Biochemist: Our target is a bacterial cytidyltransferase-like domain-containing protein, and the site mixes greasy aromatic rings with charges of both signs. How does a minibinder cover the one while accommodating the other?

The target reads: MTKPWGMVHGRFQPFHNEHFDYVLRGLSRCHNLVVGITNPEPSEYIAQPESQHRHQPDANLYSFFQRVQMVRQSLLDIGVHLDRVSFVPFHIFTPEKWEFYLPDAKATTQFVRVFSPWEEKKVQLFRNYGFQIEILDRGATKNVEGTGVRNLMLSGGDWRSKVPTGTAIVIDRIEQGLL

The starting binder reads: SFNPRIWFDSPEEFEAFLQFARDHGVDPALFTEPTEESKRIFEKTSQAFLAERAGGPYVSADDDDEEDPFDFLKRLR

Predicted structure:
């Protein structure tokens, strides 16, 4: 039985090509997709001044709003009708907040990829809360990682080939003070 | 509210997690504080704990390609 709602989630710092594949696979399996952005209010770093050392990229570069723009622009670029897509903050460690942002759990399928024991715990938590679960991948290999993208950005390397064009457009606007 | 216990299958596993945290210089009292920093510390500590019990390196499917959780814990101390 097809569920009316599907959900994917991630930090998206930044939104890159493996994230985009994940989002598109979720979108192809439901009528309406919720994109949950985890760590929506980025944590503070104790005694860590920003940009003191350009060789250690900041894992919390972009705001919730900026990450939403990366995903939105990437979907628009390939003709996705955004009426099918909702963007929400996802407080993964505070399930009592989920009812404020998410559709009814019984009508929602969580699309997950499972590569480690950590994701197995997430699946258990989602199932216990009442979500349906669809596992998209099991394995240990990823082609693009956010840390790798951030390192290329810091070094002036080819980070653009690792992200959707929409992400690059948004990042350029942020760098120009326009977003 | 933030409830770290629900992430573990048994009281024994949760107690092992708490001891793992202490062994790595993380005060478990942090896990009763609902701040974004304490949630982040909990996440990385849980990732390290589960990786150690599984005997393998950390790998994240959601591209939470953050720092290796053991390296993260070293920076806290």
């Amino acid at each position: 039985m097809t569920k009316p709602w599907g959900m994917v989630h991630g930090r998206f710092q930044p939104f890159h090509n493996e994230h985009f594949d994940y989002v598109l696979r979720g979108l192809s399996r439901c009528h309406n997709l919720v994109v949950g952005i985890t760590n929506p209010e980025p944590s503070e770093y104790i005694a860590q001044p920003e940009s003191q050392h350009r060789h250690q990229p900041d894992a919390n570069l972009y705001s919730f709003f900026q990450r939403v723009q990366m995903v939105r622009q990437s979907l628009l670029d390939i003709g996705v009708h955004l009426d099918r897509v909702s963007f929400v903050p996802f407080h993964i460690f505070t399930p009592e907040k989920w009812e404020f942002y998410l559709p009814d759990a019984k009508a929602t399928t969580q699309f997950v990829r499972v590569f480690s024991p950590w994701e197995e715990k997430k699946v258990q938590l989602f199932r216990n809360y009442g979500f349906q679960i669809e596992i998209l991948d099991r394995g240990a290999t990823k082609n693009v990682e956010g840390t790798g993208v951030r390192n290329l950005m810091l070094s002036g390397g080819d980070w653009r080939s690792k992200v959707p064009t929409g992400t690059a457009i948004v990042i350029d606007r942020i760098e120009q003070g326009l977003l | 509210s933030f409830n770290p216990r629900i992430w573990f299958d048994s009281p024994e596993e949760f107690e092992a997690f708490l001891q793992f945290a202490r062994d790595h210089g993380v005060d478990p009292a942090l896990f009763t504080e609902p701040t974004e920093e304490s949630k982040r510390i909990f996440e990385k500590t849980s990732q390290a704990f589960l990786a150690e019990r599984a005997g393998g390196p950390y790998v994240s499917a959601d591209d939470d390609d953050e720092e290796d959780p053991f390296d993260f814990l070293k920076r806290l101390r």

Structural biologist: It begins with its N-terminal region and third helix against the target's F93 and W118, and an acidic loop among basic side chains. All structures and binding effects here are computed, not measured.

Biochemist: Each design mutates the best binder so far, the incumbent. If we introduce S46P, should we expect improvement?

Structural biologist: No, expect a large decline. S46, in the third helix, rests against the target's W118, and with proline the binder cannot be placed reliably. Proline lacks a backbone NH and probably disrupts the helix.

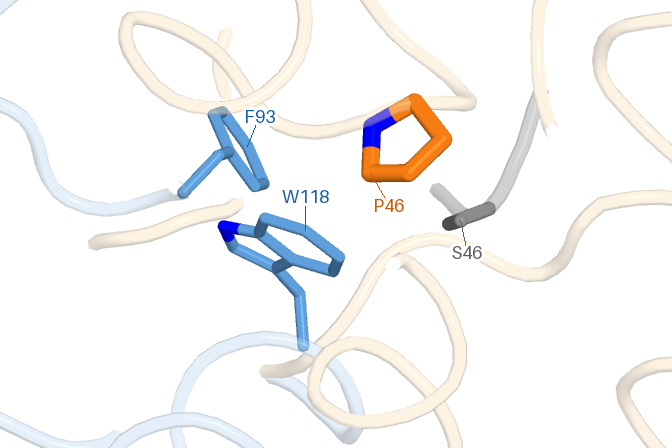
S46P overlaid on the earlier pose near target F93 and W118, with the old side chain gray, the new orange and target residues blue. Only one of the repeated predictions is pictured each time, with dashes for its possible hydrogen bonds; some don't hold up in repeat predictions, and the text doesn't count them.

Biochemist: Do Q47Y and S60R help or hurt?

Structural biologist: Neither, by prediction. Helical position 47 touches the target's W118 either way. Loop position 60 trades a backbone hydrogen bond to target K142 for a salt bridge to target E145, perhaps an even exchange. The starting design remains the incumbent.

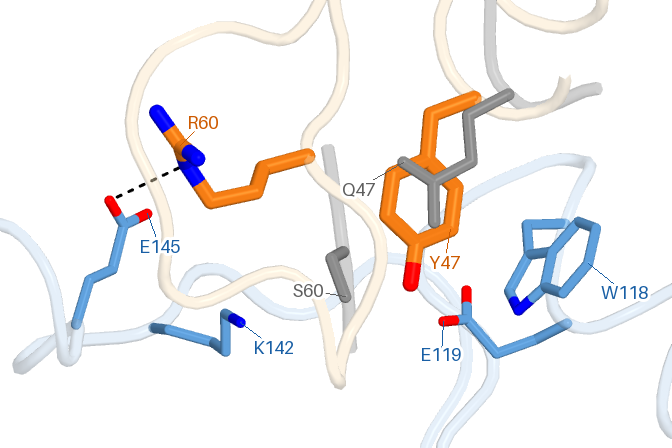
Q47Y and S60R with target W118, E119, K142 and E145.

Biochemist: Tell me whether W7I leaves binding better or worse.

Structural biologist: Neither; predicted binding is about equal. The loop tryptophan spans target I92, F93, W118, K122 and L125, while isoleucine reaches only W118. That suggests the large ring is dispensable, but the incumbent stands.

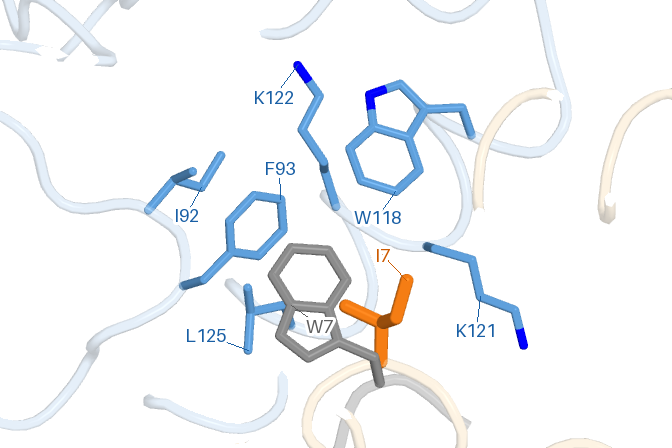
W7I with target I92, F93, W118, K122 and L125.

Biochemist: With F8K and E36Q, should we expect a better binder?

Structural biologist: No, expect a decline. Loop residue F8 grazes the target's K121, and lysine makes no lasting contact. Helical E36 sits near the target's like-charged E41 and against S43, which glutamine only brushes. The binder's N-terminus also loses contact with target F93 and E96. Neither mutation can be blamed separately.

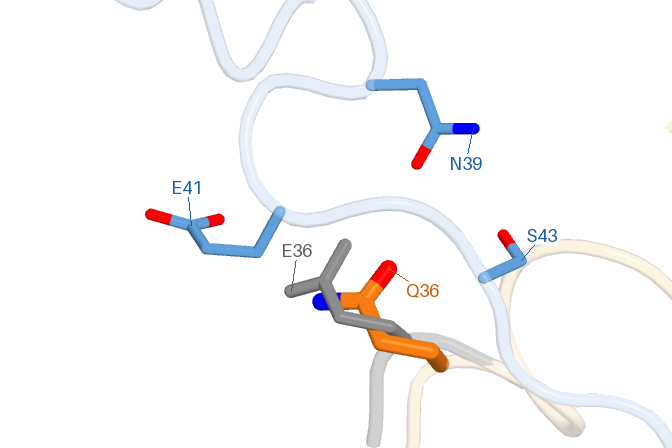
E36Q with target N39, E41 and S43.

Biochemist: Does S1K help or hurt?

Structural biologist: Neither, in the model. This terminal residue hydrogen-bonds to the target's E96 through its backbone, which lysine does as readily as serine. The added charge forms no salt bridge, and the mutation is not kept.

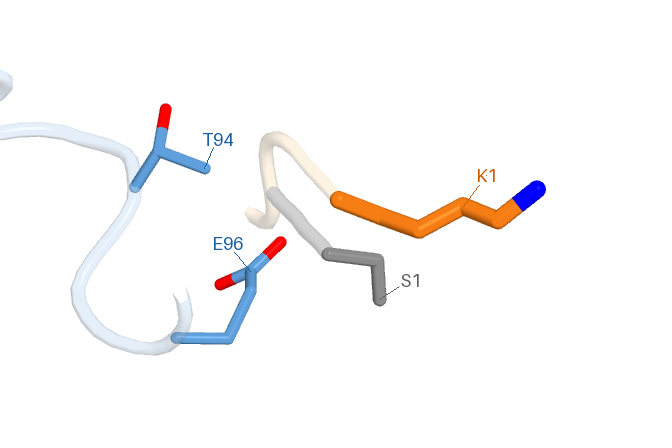
S1K with target T94 and E96.

Biochemist: Is binding better or worse with E66L and D68T?

Structural biologist: Better, the prediction says, making this the new incumbent. In the acidic loop, E66 only skims target T147 and R150, whereas leucine settles against P57 and R150. Position 68 stays clear of the target either way. Nonpolar contact with a proline ring and an arginine's hydrocarbon stem could explain the gain, though the mutations share the credit.

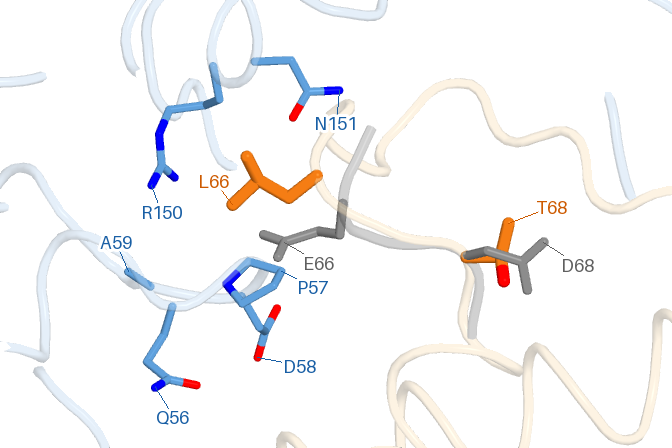
E66L and D68T near target P57, R150 and N151, with the old binder overlaid on the new pose.

Biochemist: If we add E36Q alone, should we expect improvement?

Structural biologist: No, expect a decline. Glutamine keeps the contact with target S43 and removes the like-charge pairing with E41, which sounds favorable. Binder D63 gains a hydrogen bond to target H16 but approaches the acidic E18. These contacts give no clear explanation.

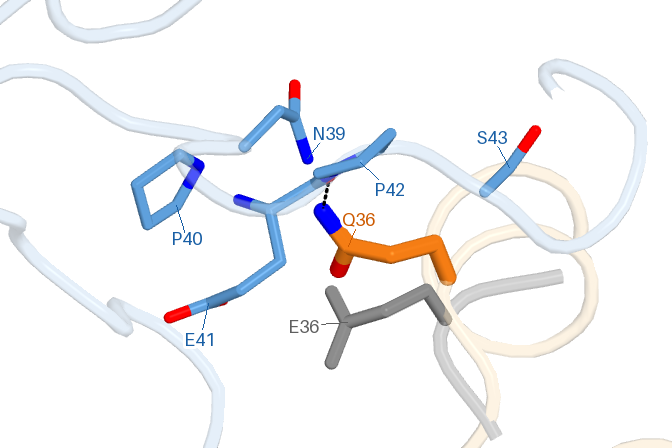
E36Q with target N39, E41 and S43.

Biochemist: Do W7F and R40Y help or hurt?

Structural biologist: They are predicted to help, and both enter the incumbent. F7 retains target F93, W118 and K121 while giving up K122 and L125. Helical R40 lies against the target's R11, positive beside positive, whereas tyrosine leans on target I46. Relieved repulsion may contribute, but binder K44 now nears R11, and neither mutation is isolated.

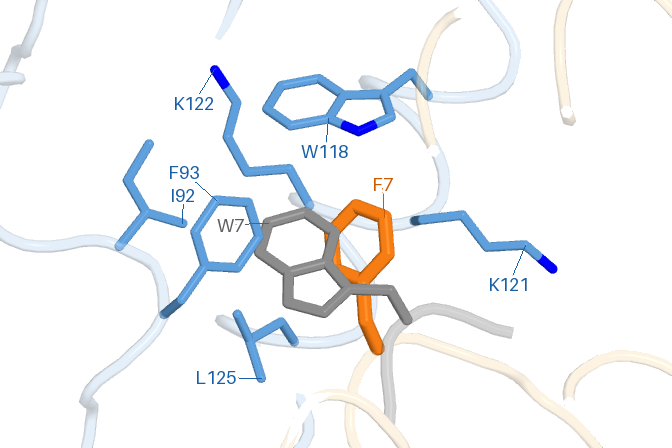
W7F with target F93, W118, K121, K122 and L125.

Biochemist: Tell me whether Y40H with F42Y leaves binding better or worse.

Structural biologist: Much worse, as modelled. Histidine loses the contact with target I46 and only skirts R11 and N39. Helical position 42 still meets target F93, while hydrogen bonds to target H91, W118 and K142 disappear. The smaller ring at 40 or the added hydroxyl at 42 could be responsible.

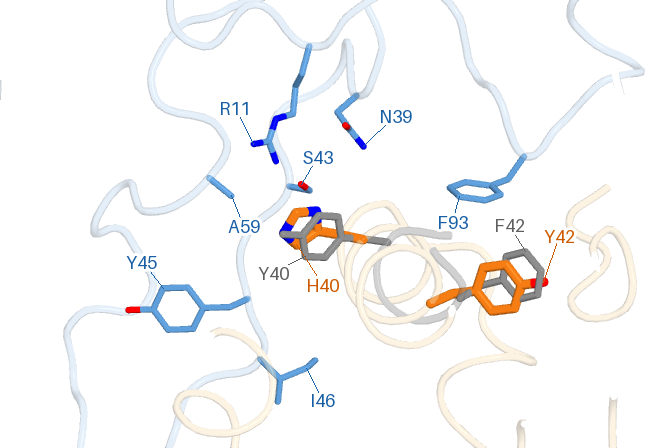
Y40H and F42Y with target R11, N39, I46 and F93.

Biochemist: If we introduce D63N, should we expect improvement?

Structural biologist: No, expect no meaningful change. In this pose D63 only grazes target G146 and T147, and asparagine is similarly loose near H16 and K142. The neighboring binder D64 picks up a salt bridge to target R11, so the loop may be compensating. D63 stays.

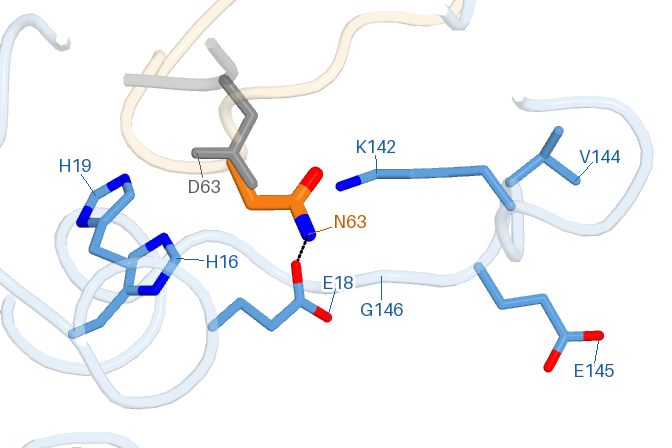
D63N with target H16, E18, K142 and G146.

Biochemist: Do F7Y and E13K help or hurt?

Structural biologist: They hurt badly in the prediction. E13, in the first helix, forms a salt bridge with the target's K121, and lysine puts a like charge there instead. Y7 keeps target F93 and gains L125 and a backbone hydrogen bond to K121, but leaves W118. Charge reversal is a plausible cause, though the tyrosine may contribute.

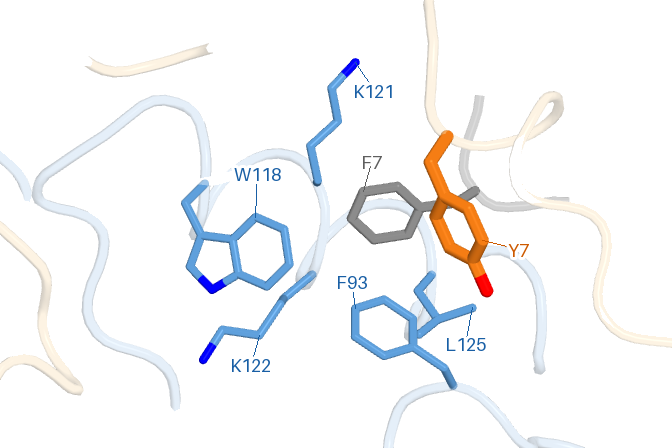
F7Y with target F93, W118, K121 and L125.

Biochemist: Is binding better or worse with E13Q and E67D?

Structural biologist: Worse, by prediction. Glutamine reduces the salt bridge with target K121 to a hydrogen bond, and shortening loop residue 67 removes a glancing contact with target P49. Alongside the previous design, this suggests that position 13 prefers negative charge, although it never changes alone.

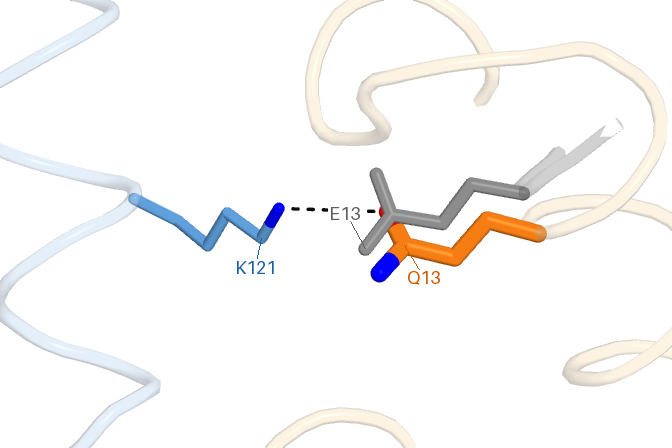
E13Q with target K121.

Biochemist: With D65H, should we expect a better binder?

Structural biologist: No, expect about the same. This loop aspartate forms a salt bridge with target R11; histidine instead lies against R11 and hydrogen-bonds to target D58. Binder D64 takes over the bridge, which probably cushions the change. The incumbent is unchanged.

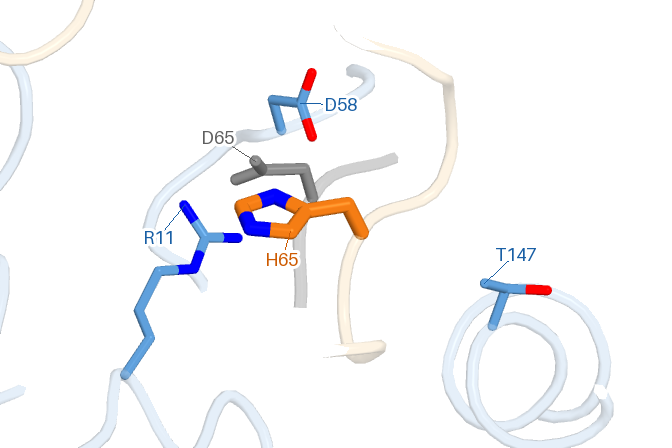
D65H with target R11, D58 and T147.

Biochemist: Does L50V help or hurt?

Structural biologist: It is predicted to hurt. Both side chains touch target P117, W118 and K121 from the third helix, so the partners alone do not explain it. Valine is shorter and a poorer helix former, so it may fit less snugly or weaken the helix.

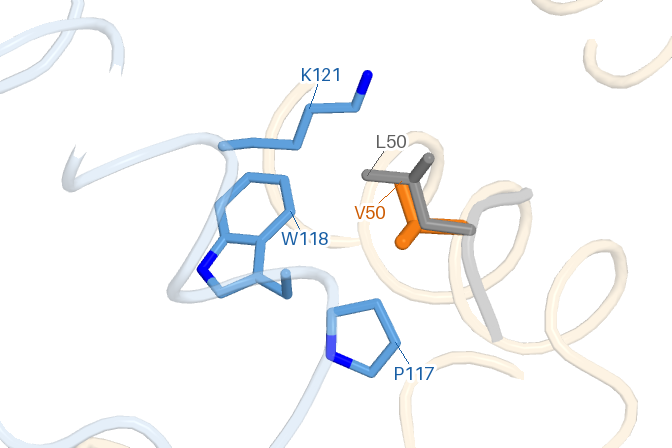
L50V with target P117, W118 and K121.

Biochemist: Tell me whether E36Q leaves the present incumbent better or worse.

Structural biologist: Better, in this prediction, and it is carried forward. Here E36 hydrogen-bonds to target H91 while still near E41. Glutamine sheds that charge, rests against H91 and hydrogen-bonds to target T94. Since the same mutation fared worse earlier, charge relief cannot be the whole story. Presumably W7F and R40Y have changed its surroundings so that the amide finds a partner.

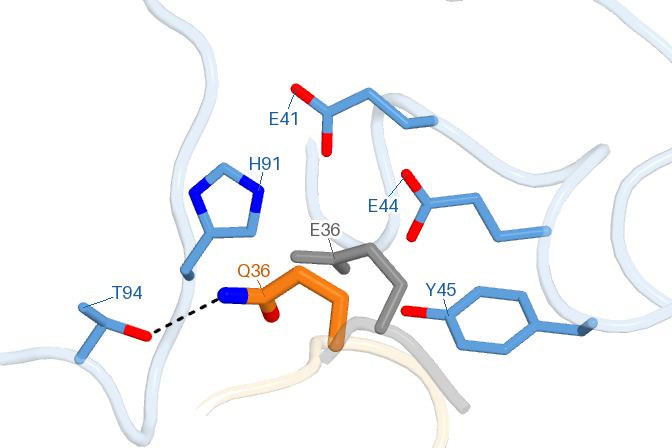
E36Q with target E41, H91 and T94.

Biochemist: If we introduce D63E and R75Q, should we expect improvement?

Structural biologist: No, expect a steep decline. In the current incumbent, D63 forms a salt bridge with target R11. The longer glutamate loses it and only brushes target K142, while binder E43 pairs with R11. Position 75, in the fourth helix, has no stable target contact either way. Loop geometry may matter, but D63N was tolerated earlier, so R75Q could be at fault.

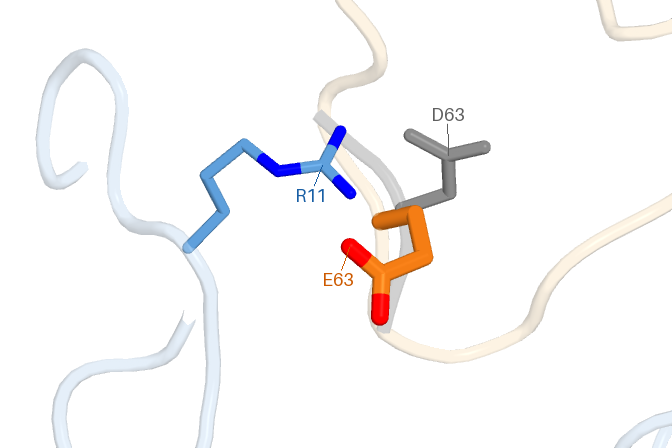
D63E with target R11.

Biochemist: Does R75W help or hurt?

Structural biologist: It hurts greatly, as modelled. Arginine has no settled partner on the target, while tryptophan reaches target Y45, Q48, H53 and Q56, and binder E43 again pairs with R11. Those added contacts do not explain the loss. Both designs replacing R75 fall sharply, so it may support the binder's own fold or charge balance.

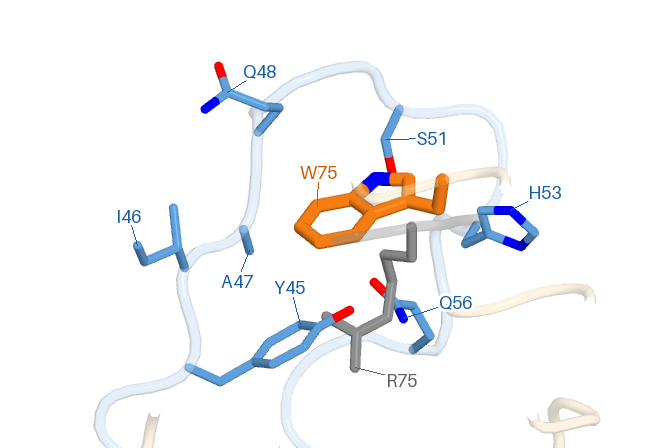
R75W with target Y45, Q48, H53 and Q56.

Biochemist: Is binding better or worse with Y40H and T68D?

Structural biologist: Worse, the model says. Y40 now hydrogen-bonds to target R11 and rests against N39, whereas histidine turns to target D58. Position 68 remains out of contact. Both designs containing H40 decline, which suggests tyrosine suits this spot, though each carries another mutation.

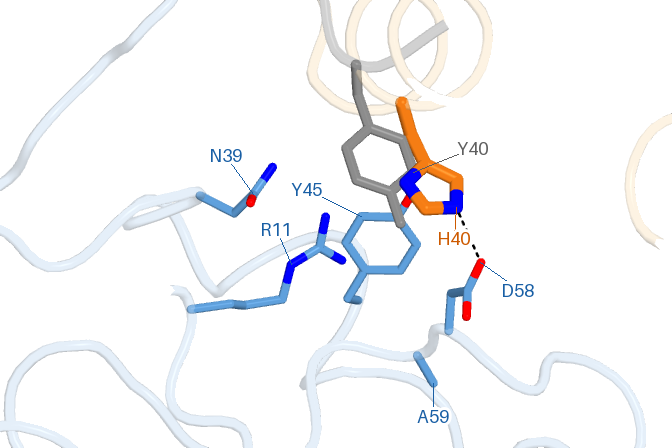
Y40H with target R11, N39 and D58.

Biochemist: Which design comes out best overall?

Structural biologist: The one carrying W7F, E36Q, R40Y, E66L and D68T. It is predicted to bind far better than the start, and its modelled interface is a confident one.

Its sequence is: SFNPRIFFDSPEEFEAFLQFARDHGVDPALFTEPTQESKYIFEKTSQAFLAERAGGPYVSADDDDLETPFDFLKRLR

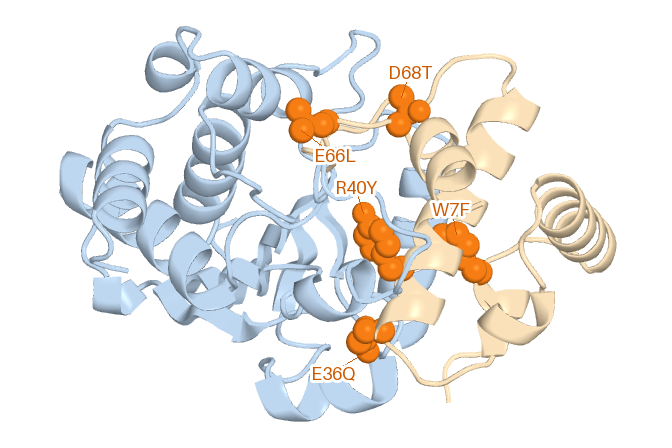
The final complex, with the target pale blue, the binder pale orange and side chains that differ from the start as orange spheres.

Biochemist: What does this target want from a binder?

Structural biologist: The predictions favor nonpolar cover over target F93 and W118, supplied by binder F2, F7, F42 and L50, with S46 hydrogen-bonding to W118. Position 7 need not be as large as tryptophan, but position 50 prefers leucine to valine.

Around that patch, they favor acids facing the target's positive charges: binder D9 and E13 at K121, D62 at K122, and D63 through D65 at R11, where losing a single charge can be tolerated. The backbone of binder V59 and A61 adds hydrogen bonds to target S116, R113 and E119. Tyrosine at 40 near target R11 and leucine at 66 against target R150 also appear suitable, though each arrives with a second mutation. Glutamine at 36 is favored only in the setting where it reaches target H91 and T94.

The predictions argue against proline at 46 and against replacing R75, and less conclusively against histidine at 40 or giving up the acid at 13. They also warn that extra contacts alone need not make a better design.